Researcher: The target is a ubiquitin-like domain-containing protein from Neopterygii, with greasy side chains exposed on its strands and charges of both signs nearby. How can a helical minibinder cover the former while accommodating the latter?

The target reads: MEKVYQVNVIRIEGQSMTVDVAKSDEEFNNMSVLEFKKKLLEKLPPGSGTEASNLRVIFVDKQLQDDKKFSDYKIKDKSTLLVVARMDGGH

The starting binder reads: NPDLEELKKVNRKYLKKFKKELSKLKSKKERIEYLTKQKKKFEKIHKKYLKKKKEMEFESEEEKEFKNLKVIMPLVIVDTLLEMILENQ

Predicted starting complex, target first:
Amino acid sequence: MEKVYQVNVIRIEGQSMTVDVAKSDEEFNNMSVLEFKKKLLEKLPPGSGTEASNLRVIFVDKQLQDDKKFSDYKIKDKSTLLVVARMDGGH
Amino acid sequence: NPDLEELKKVNRKYLKKFKKELSKLKSKKERIEYLTKQKKKFEKIHKKYLKKKKEMEFESEEEKEFKNLKVIMPLVIVDTLLEMILENQ
Repeated sequence: MEKVYQVNVIRIEGQSMTVDVAKSDEEFNNMSVLEFKKKLLEKLPPGSGTEASNLRVIFVDKQLQDDKKFSDYKIKDKSTLLVVARMDGGH
Repeated sequence: NPDLEELKKVNRKYLKKFKKELSKLKSKKERIEYLTKQKKKFEKIHKKYLKKKKEMEFESEEEKEFKNLKVIMPLVIVDTLLEMILENQ
């Protein structure tokens, strides 16, 4: 079955977007925060200078850690995440 | 979804407010002081909300999520703006 699991992303600086994350519950629940950040970067303009390490993701009242999974934070289909991109000297 | 649209509005409202106040300040030092004071203010508001939340009843998990995000959003915005100023040396 080809259900697409999505999250809503509110960018503090930038336009908000809906991001396709997974096509199954298992893939969605096992999505790491780092892998999600990489998917999010694919939607950003090329040459922005932003890397996954420069993204902060907030769900509810926690900043998410890269090595954790969506299921660790109880993120569900259509959950809303806040995203901040840092402009450090990292490029 | 009217809750999601409200969150987007809250983000724009606070971001616009803080940027307007920052534009009135002439020095980096003044801007850091302003944002640091705002951060402390919203940290206190967030802590009060967390204590109050224990006694609150929500109609759904979704409502709980949106209200939590709405309360933390100004803190996230202030922290973001402060981090940007500190990194822009």

Modeller: Every structure and outcome here is computed, and none has been tested experimentally. Each mutant is compared with the template, the best design so far. Swaps are always in the binder.

Researcher: Take P2→K + N11→I + E43→K + L69→A. N11 touches target I10 and I12 and hydrogen-bonds to R11's backbone; L69 lies against target V60, T80 and L82. The others have no lasting contacts.

Modeller: It ranks lower, so the template stays. No reliable bound arrangement emerges. Losing the hydrogen bond or the leucine's bulk could be responsible.

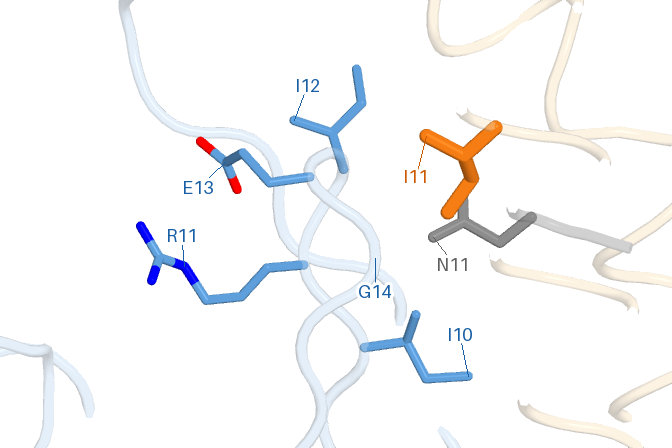
N11→I near target I10, R11 and I12, with the old side chain gray, the new orange and target residues blue. Here and below, any dashes link polar atoms that lie close in one sampled model; some don't hold up in repeat predictions, and the text doesn't count them.

Researcher: And V76→A + D79→Q? V76 meets target I12 and I58, and D79 forms a salt bridge with target R56.

Modeller: This pair is predicted to weaken binding and is dropped. The binder's placement is uncertain; lost nonpolar surface, lost charge pairing or both may matter.

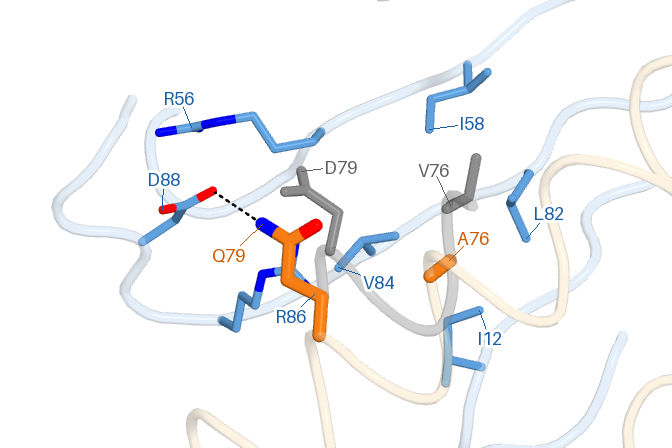
V76→A + D79→Q near target I12, R56 and I58.

Researcher: What about M84→R? The methionine has no consistent partner.

Modeller: The modelled interaction gets much stronger, making this the template. Arginine pairs with target E13, touches D88 and hydrogen-bonds to the backbone of A85 and R86. A long polar side chain seems suited to this charged edge.

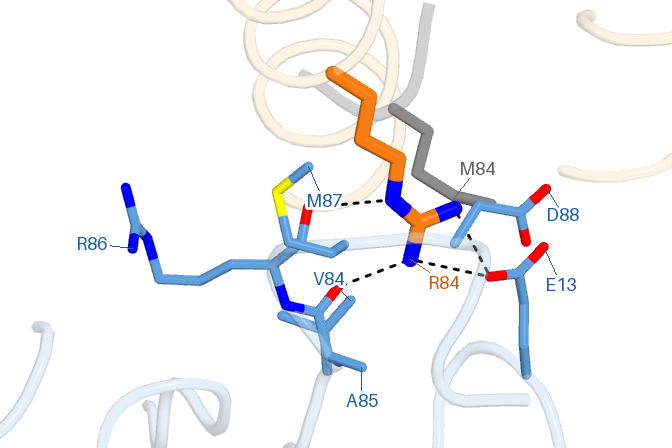
M84→R near target E13, A85, R86 and D88.

Researcher: Then R84→E + E87→K? Besides that arginine, it replaces a glutamate paired with target R86.

Modeller: The ranking hardly moves, and the template stays. E84 sits near the like charge of target E13, and K87 grazes target R86. These contacts don't explain the tolerance, which cautions against calling either salt bridge essential.

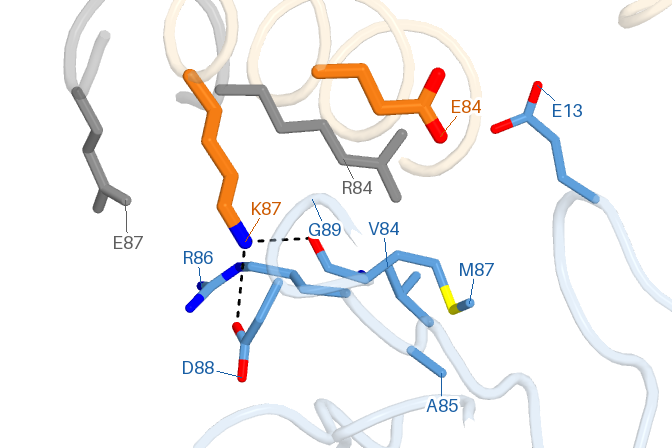
R84→E + E87→K near target E13 and R86.

Researcher: Consider I72→F + R84→K. I72 touches target D61, while R84 links target E13 with the A85 and R86 backbone.

Modeller: Predicted binding is about level, so neither is kept. F72 adds target I58; K84 retains only the salt bridge. The backbone bonds may be dispensable, or offset by new packing.

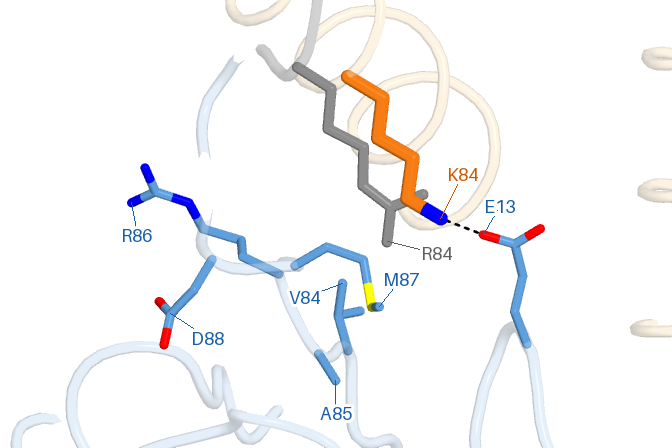
R84→K near target E13, A85 and R86.

Researcher: How about H46→F + L50→S + I72→F + V76→R? H46 and L50 brush target D61, I72 rests on it, and V76 meets target I58.

Modeller: It ranks about the same and isn't adopted. R76 covers target I58, L82 and V84 and hydrogen-bonds to Q63, but approaches positive R56. Both phenylalanines touch target D61, while S50 loses contact. Gains and costs may cancel.

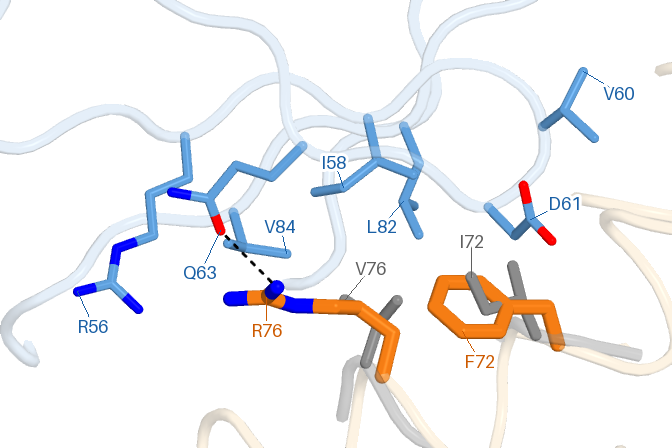
V76→R + I72→F near target R56, I58, D61 and Q63.

Researcher: And R84→K + E87→Y, where the old residues pair with target E13 and R86 respectively?

Modeller: The modelled interaction is essentially unchanged, and the template stands. K84 keeps its charge partner, while Y87 only skims target M87. Position 87 apparently needn't be acidic.

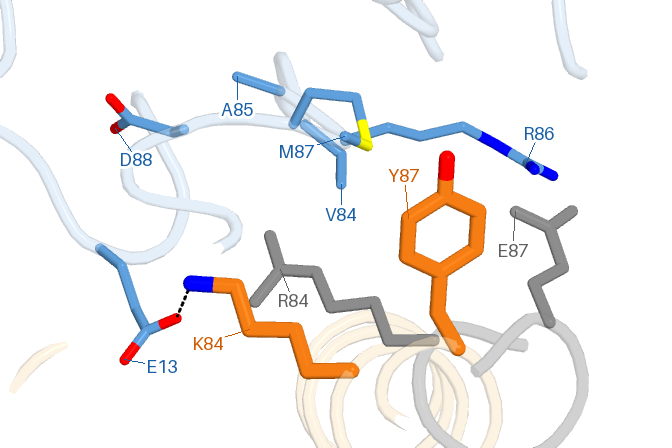
R84→K + E87→Y near target E13, R86 and M87.

Researcher: What of L69→A + T80→G + R84→A + E87→S? L69 touches target T80 and L82, binder T80 touches target V84, and the others form those same salt bridges.

Modeller: It ranks far lower and is discarded. A69 loses contact, G80 and S87 scarcely reach the target, and A84 touches target M87. Shortening them all probably strips away too much interface.

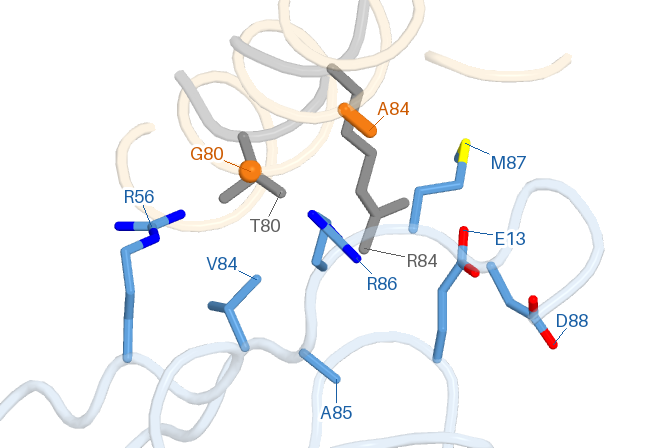
R84→A + T80→G near target E13, V84 and M87.

Researcher: Take L4→F + T80→Y. L4 sits against target N8 and T80, and binder T80 against target V84.

Modeller: Together they are predicted to strengthen binding, and both enter the template. F4 spreads over target N8, V9, I10 and M17. Y80 covers target I12, E13 and V84, hydrogen-bonding to E13. Either ring, or both, may help by burying more surface.

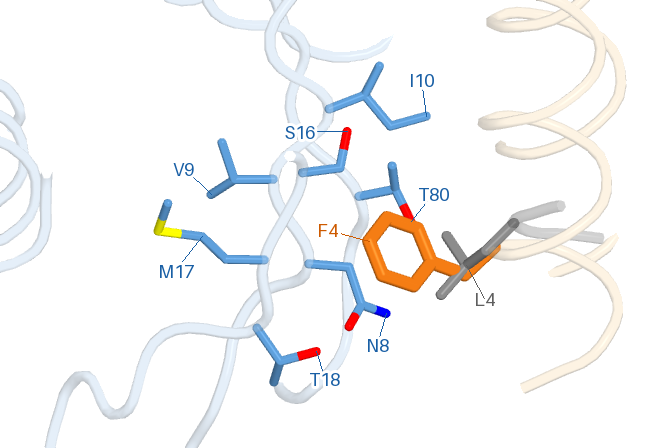
L4→F near target N8, V9, I10 and M17.

Researcher: Now L7→F + K19→L + I72→T + Y80→W? L7 touches target I10 and T80, K19 pairs with target E13, I72 meets target D61 and L82, and Y80 sits as described.

Modeller: The modelled interaction gets much weaker, so none is retained. F7 and W80 keep their predecessors' packing, but target E13 loses the salt bridge and hydrogen bond. T72 trades its packing for a bond to target V60's backbone. Any of these losses could contribute.

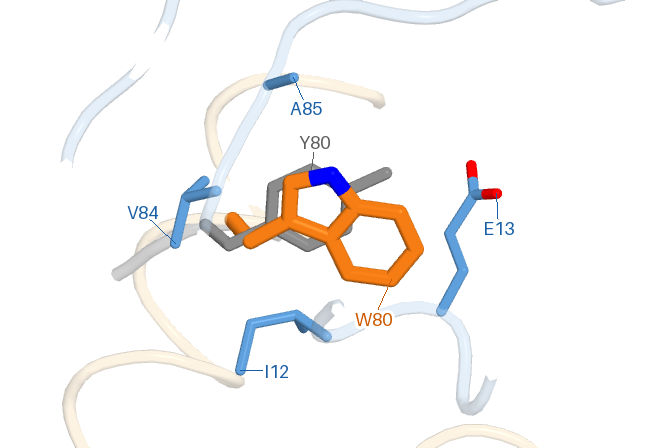
Y80→W near target I12, E13 and V84.

Researcher: What about L50→K + K53→L + I72→W + I77→M? L50 grazes target D61, K53 has no regular partner, I72 touches target D61 and L82, and I77 meets target I12.

Modeller: This mutant ranks lower and is set aside. K50 gains a salt bridge to target D61, and W72 exchanges target L82 for I58. M77 still touches target I12, but binder N11 and V76 stop packing there. Perhaps the added bulk disturbs the fit.

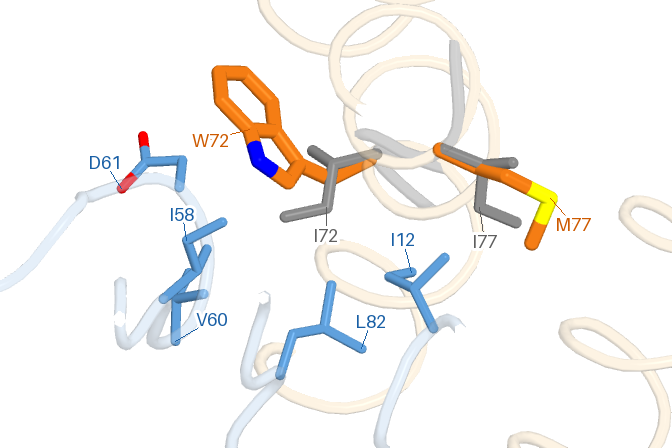
I72→W + I77→M near target I12, I58, D61 and L82.

Researcher: And H46→K + N68→I + L69→M + M73→I? On the target, H46 brushes D61, N68 meets V60, L69 covers V60, T80 and L82, and M73 skims I10 and L82.

Modeller: It ranks higher and becomes the template. I68 lies against target V60, M69 keeps target T80 and L82, and I73 settles onto target L82. K46 remains peripheral. Better nonpolar matching is plausible, though no swap is isolated.

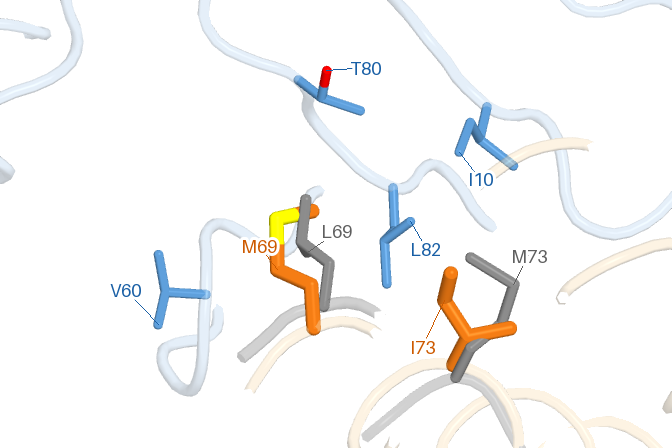
L69→M + M73→I near target V60, T80 and L82.

Researcher: Consider E65→N + M69→Q + V76→L + E87→H. On the target, E65 touches V60, M69 meets T80 and L82, V76 contacts I12 and I58, and E87 now only grazes R86.

Modeller: The modelled interaction gets stronger, and all are carried forward. L76 adds target L82 and V84, Q69 hydrogen-bonds to target T80's backbone, and H87 rests on target M87. N65 and Q69 both touch target V60. Fuller coverage and the new bond may outweigh binder E83's lost salt bridge to target R56.

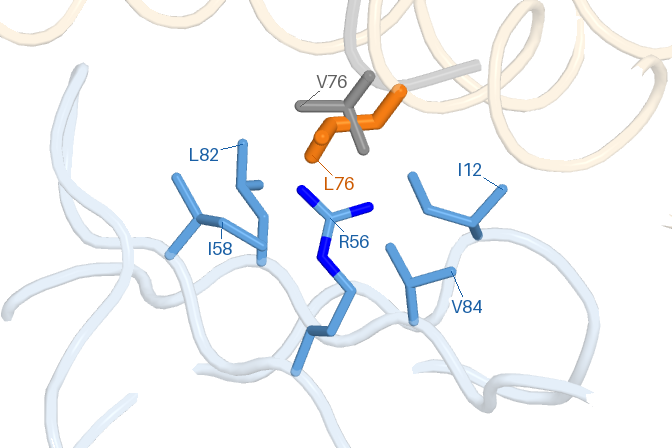
V76→L near target I12, I58, L82 and V84.

Researcher: How does I68→L + I72→Y fare? I68 touches target V60, and I72 target D61 and L82.

Modeller: It is predicted to weaken binding, so both isoleucines stay. L68 keeps its partner, Y72 exchanges target L82 for V60, and binder L50 stops packing against target D61. Side-chain shape may matter at either position.

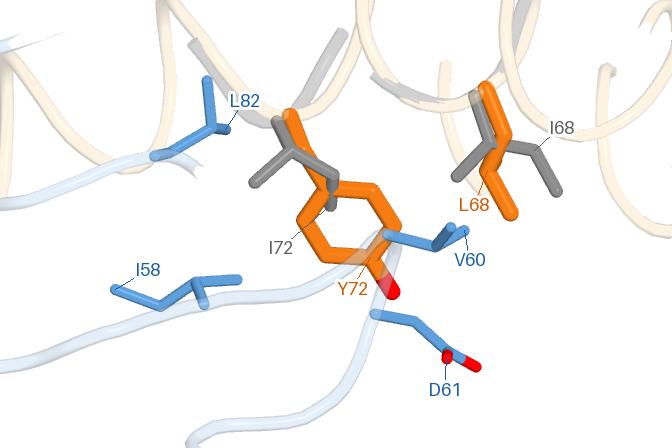
I68→L + I72→Y near target V60, D61 and L82.

Researcher: And N1→D + I77→V? N1 lightly contacts target N8 and K78; I77 meets target I12.

Modeller: The ranking is much the same, leaving the template in place. D1 brushes target N8 and V77 still reaches target I12, so presumably little of importance changes.

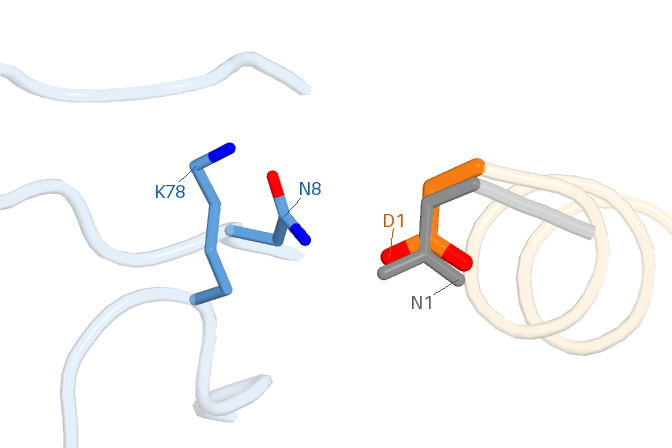
N1→D near target N8 and K78.

Researcher: What about L50→M + L76→R? L50 touches target D61, and L76 spans target I12, I58, L82 and V84.

Modeller: Predicted binding holds about steady, and neither is adopted. M50 only skims its partner. R76 keeps target I58 and L82 and hydrogen-bonds to Q63, possibly compensating for reduced packing.

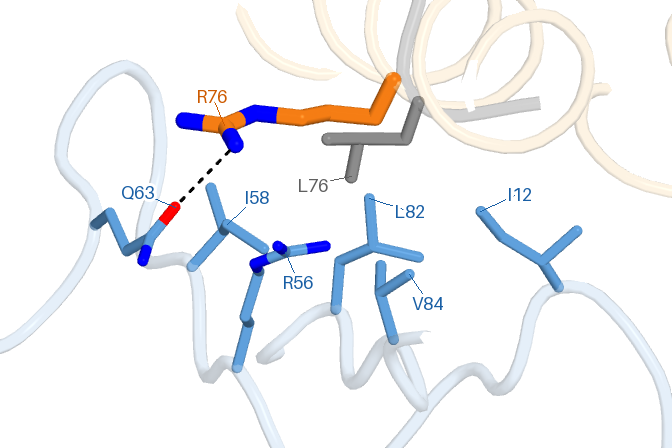
L76→R near target I58, Q63 and L82.

Researcher: Which design is best overall?

Modeller: The template carrying L4→F + H46→K + E65→N + N68→I + L69→Q + M73→I + V76→L + T80→Y + M84→R + E87→H. It ranks far higher than the start, with a confidently predicted interface.

Its sequence is: NPDFEELKKVNRKYLKKFKKELSKLKSKKERIEYLTKQKKKFEKIKKKYLKKKKEMEFESEEEKNFKIQKVIIPLLIVDYLLERILHNQ

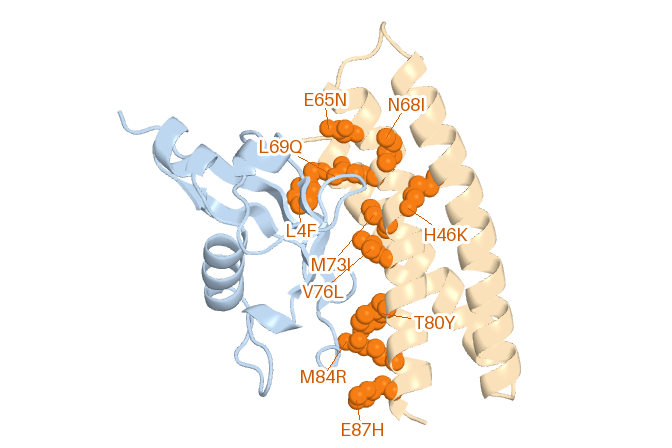
The final complex, with the target pale blue, the binder pale orange and side chains changed from the start as orange spheres.

Researcher: So what does this target want?

Modeller: The predictions favor nonpolar coverage of its strands and nearby loops: binder F4 and L7 over target I10, I68 on target V60, I72 and I73 on target L82, and I77 on target I12. Leucine at binder 76 spans the central patch, though arginine is tolerated.

Around that, they favor binder N11 and Q69 bonding to target backbone, K19 and Y80 engaging target E13, and a long polar residue at binder 84. That position has the only isolated gain, yet its exact partners seem negotiable, since R84 ends up simply lying against target M87.

They disfavor combinations that shrink binder 69, 76 or 80 to alanine or glycine, remove the polar contacts of 11, 19 and 80, or put threonine, tryptophan or tyrosine at 72. Those swaps all come with others, so individual blame remains an inference.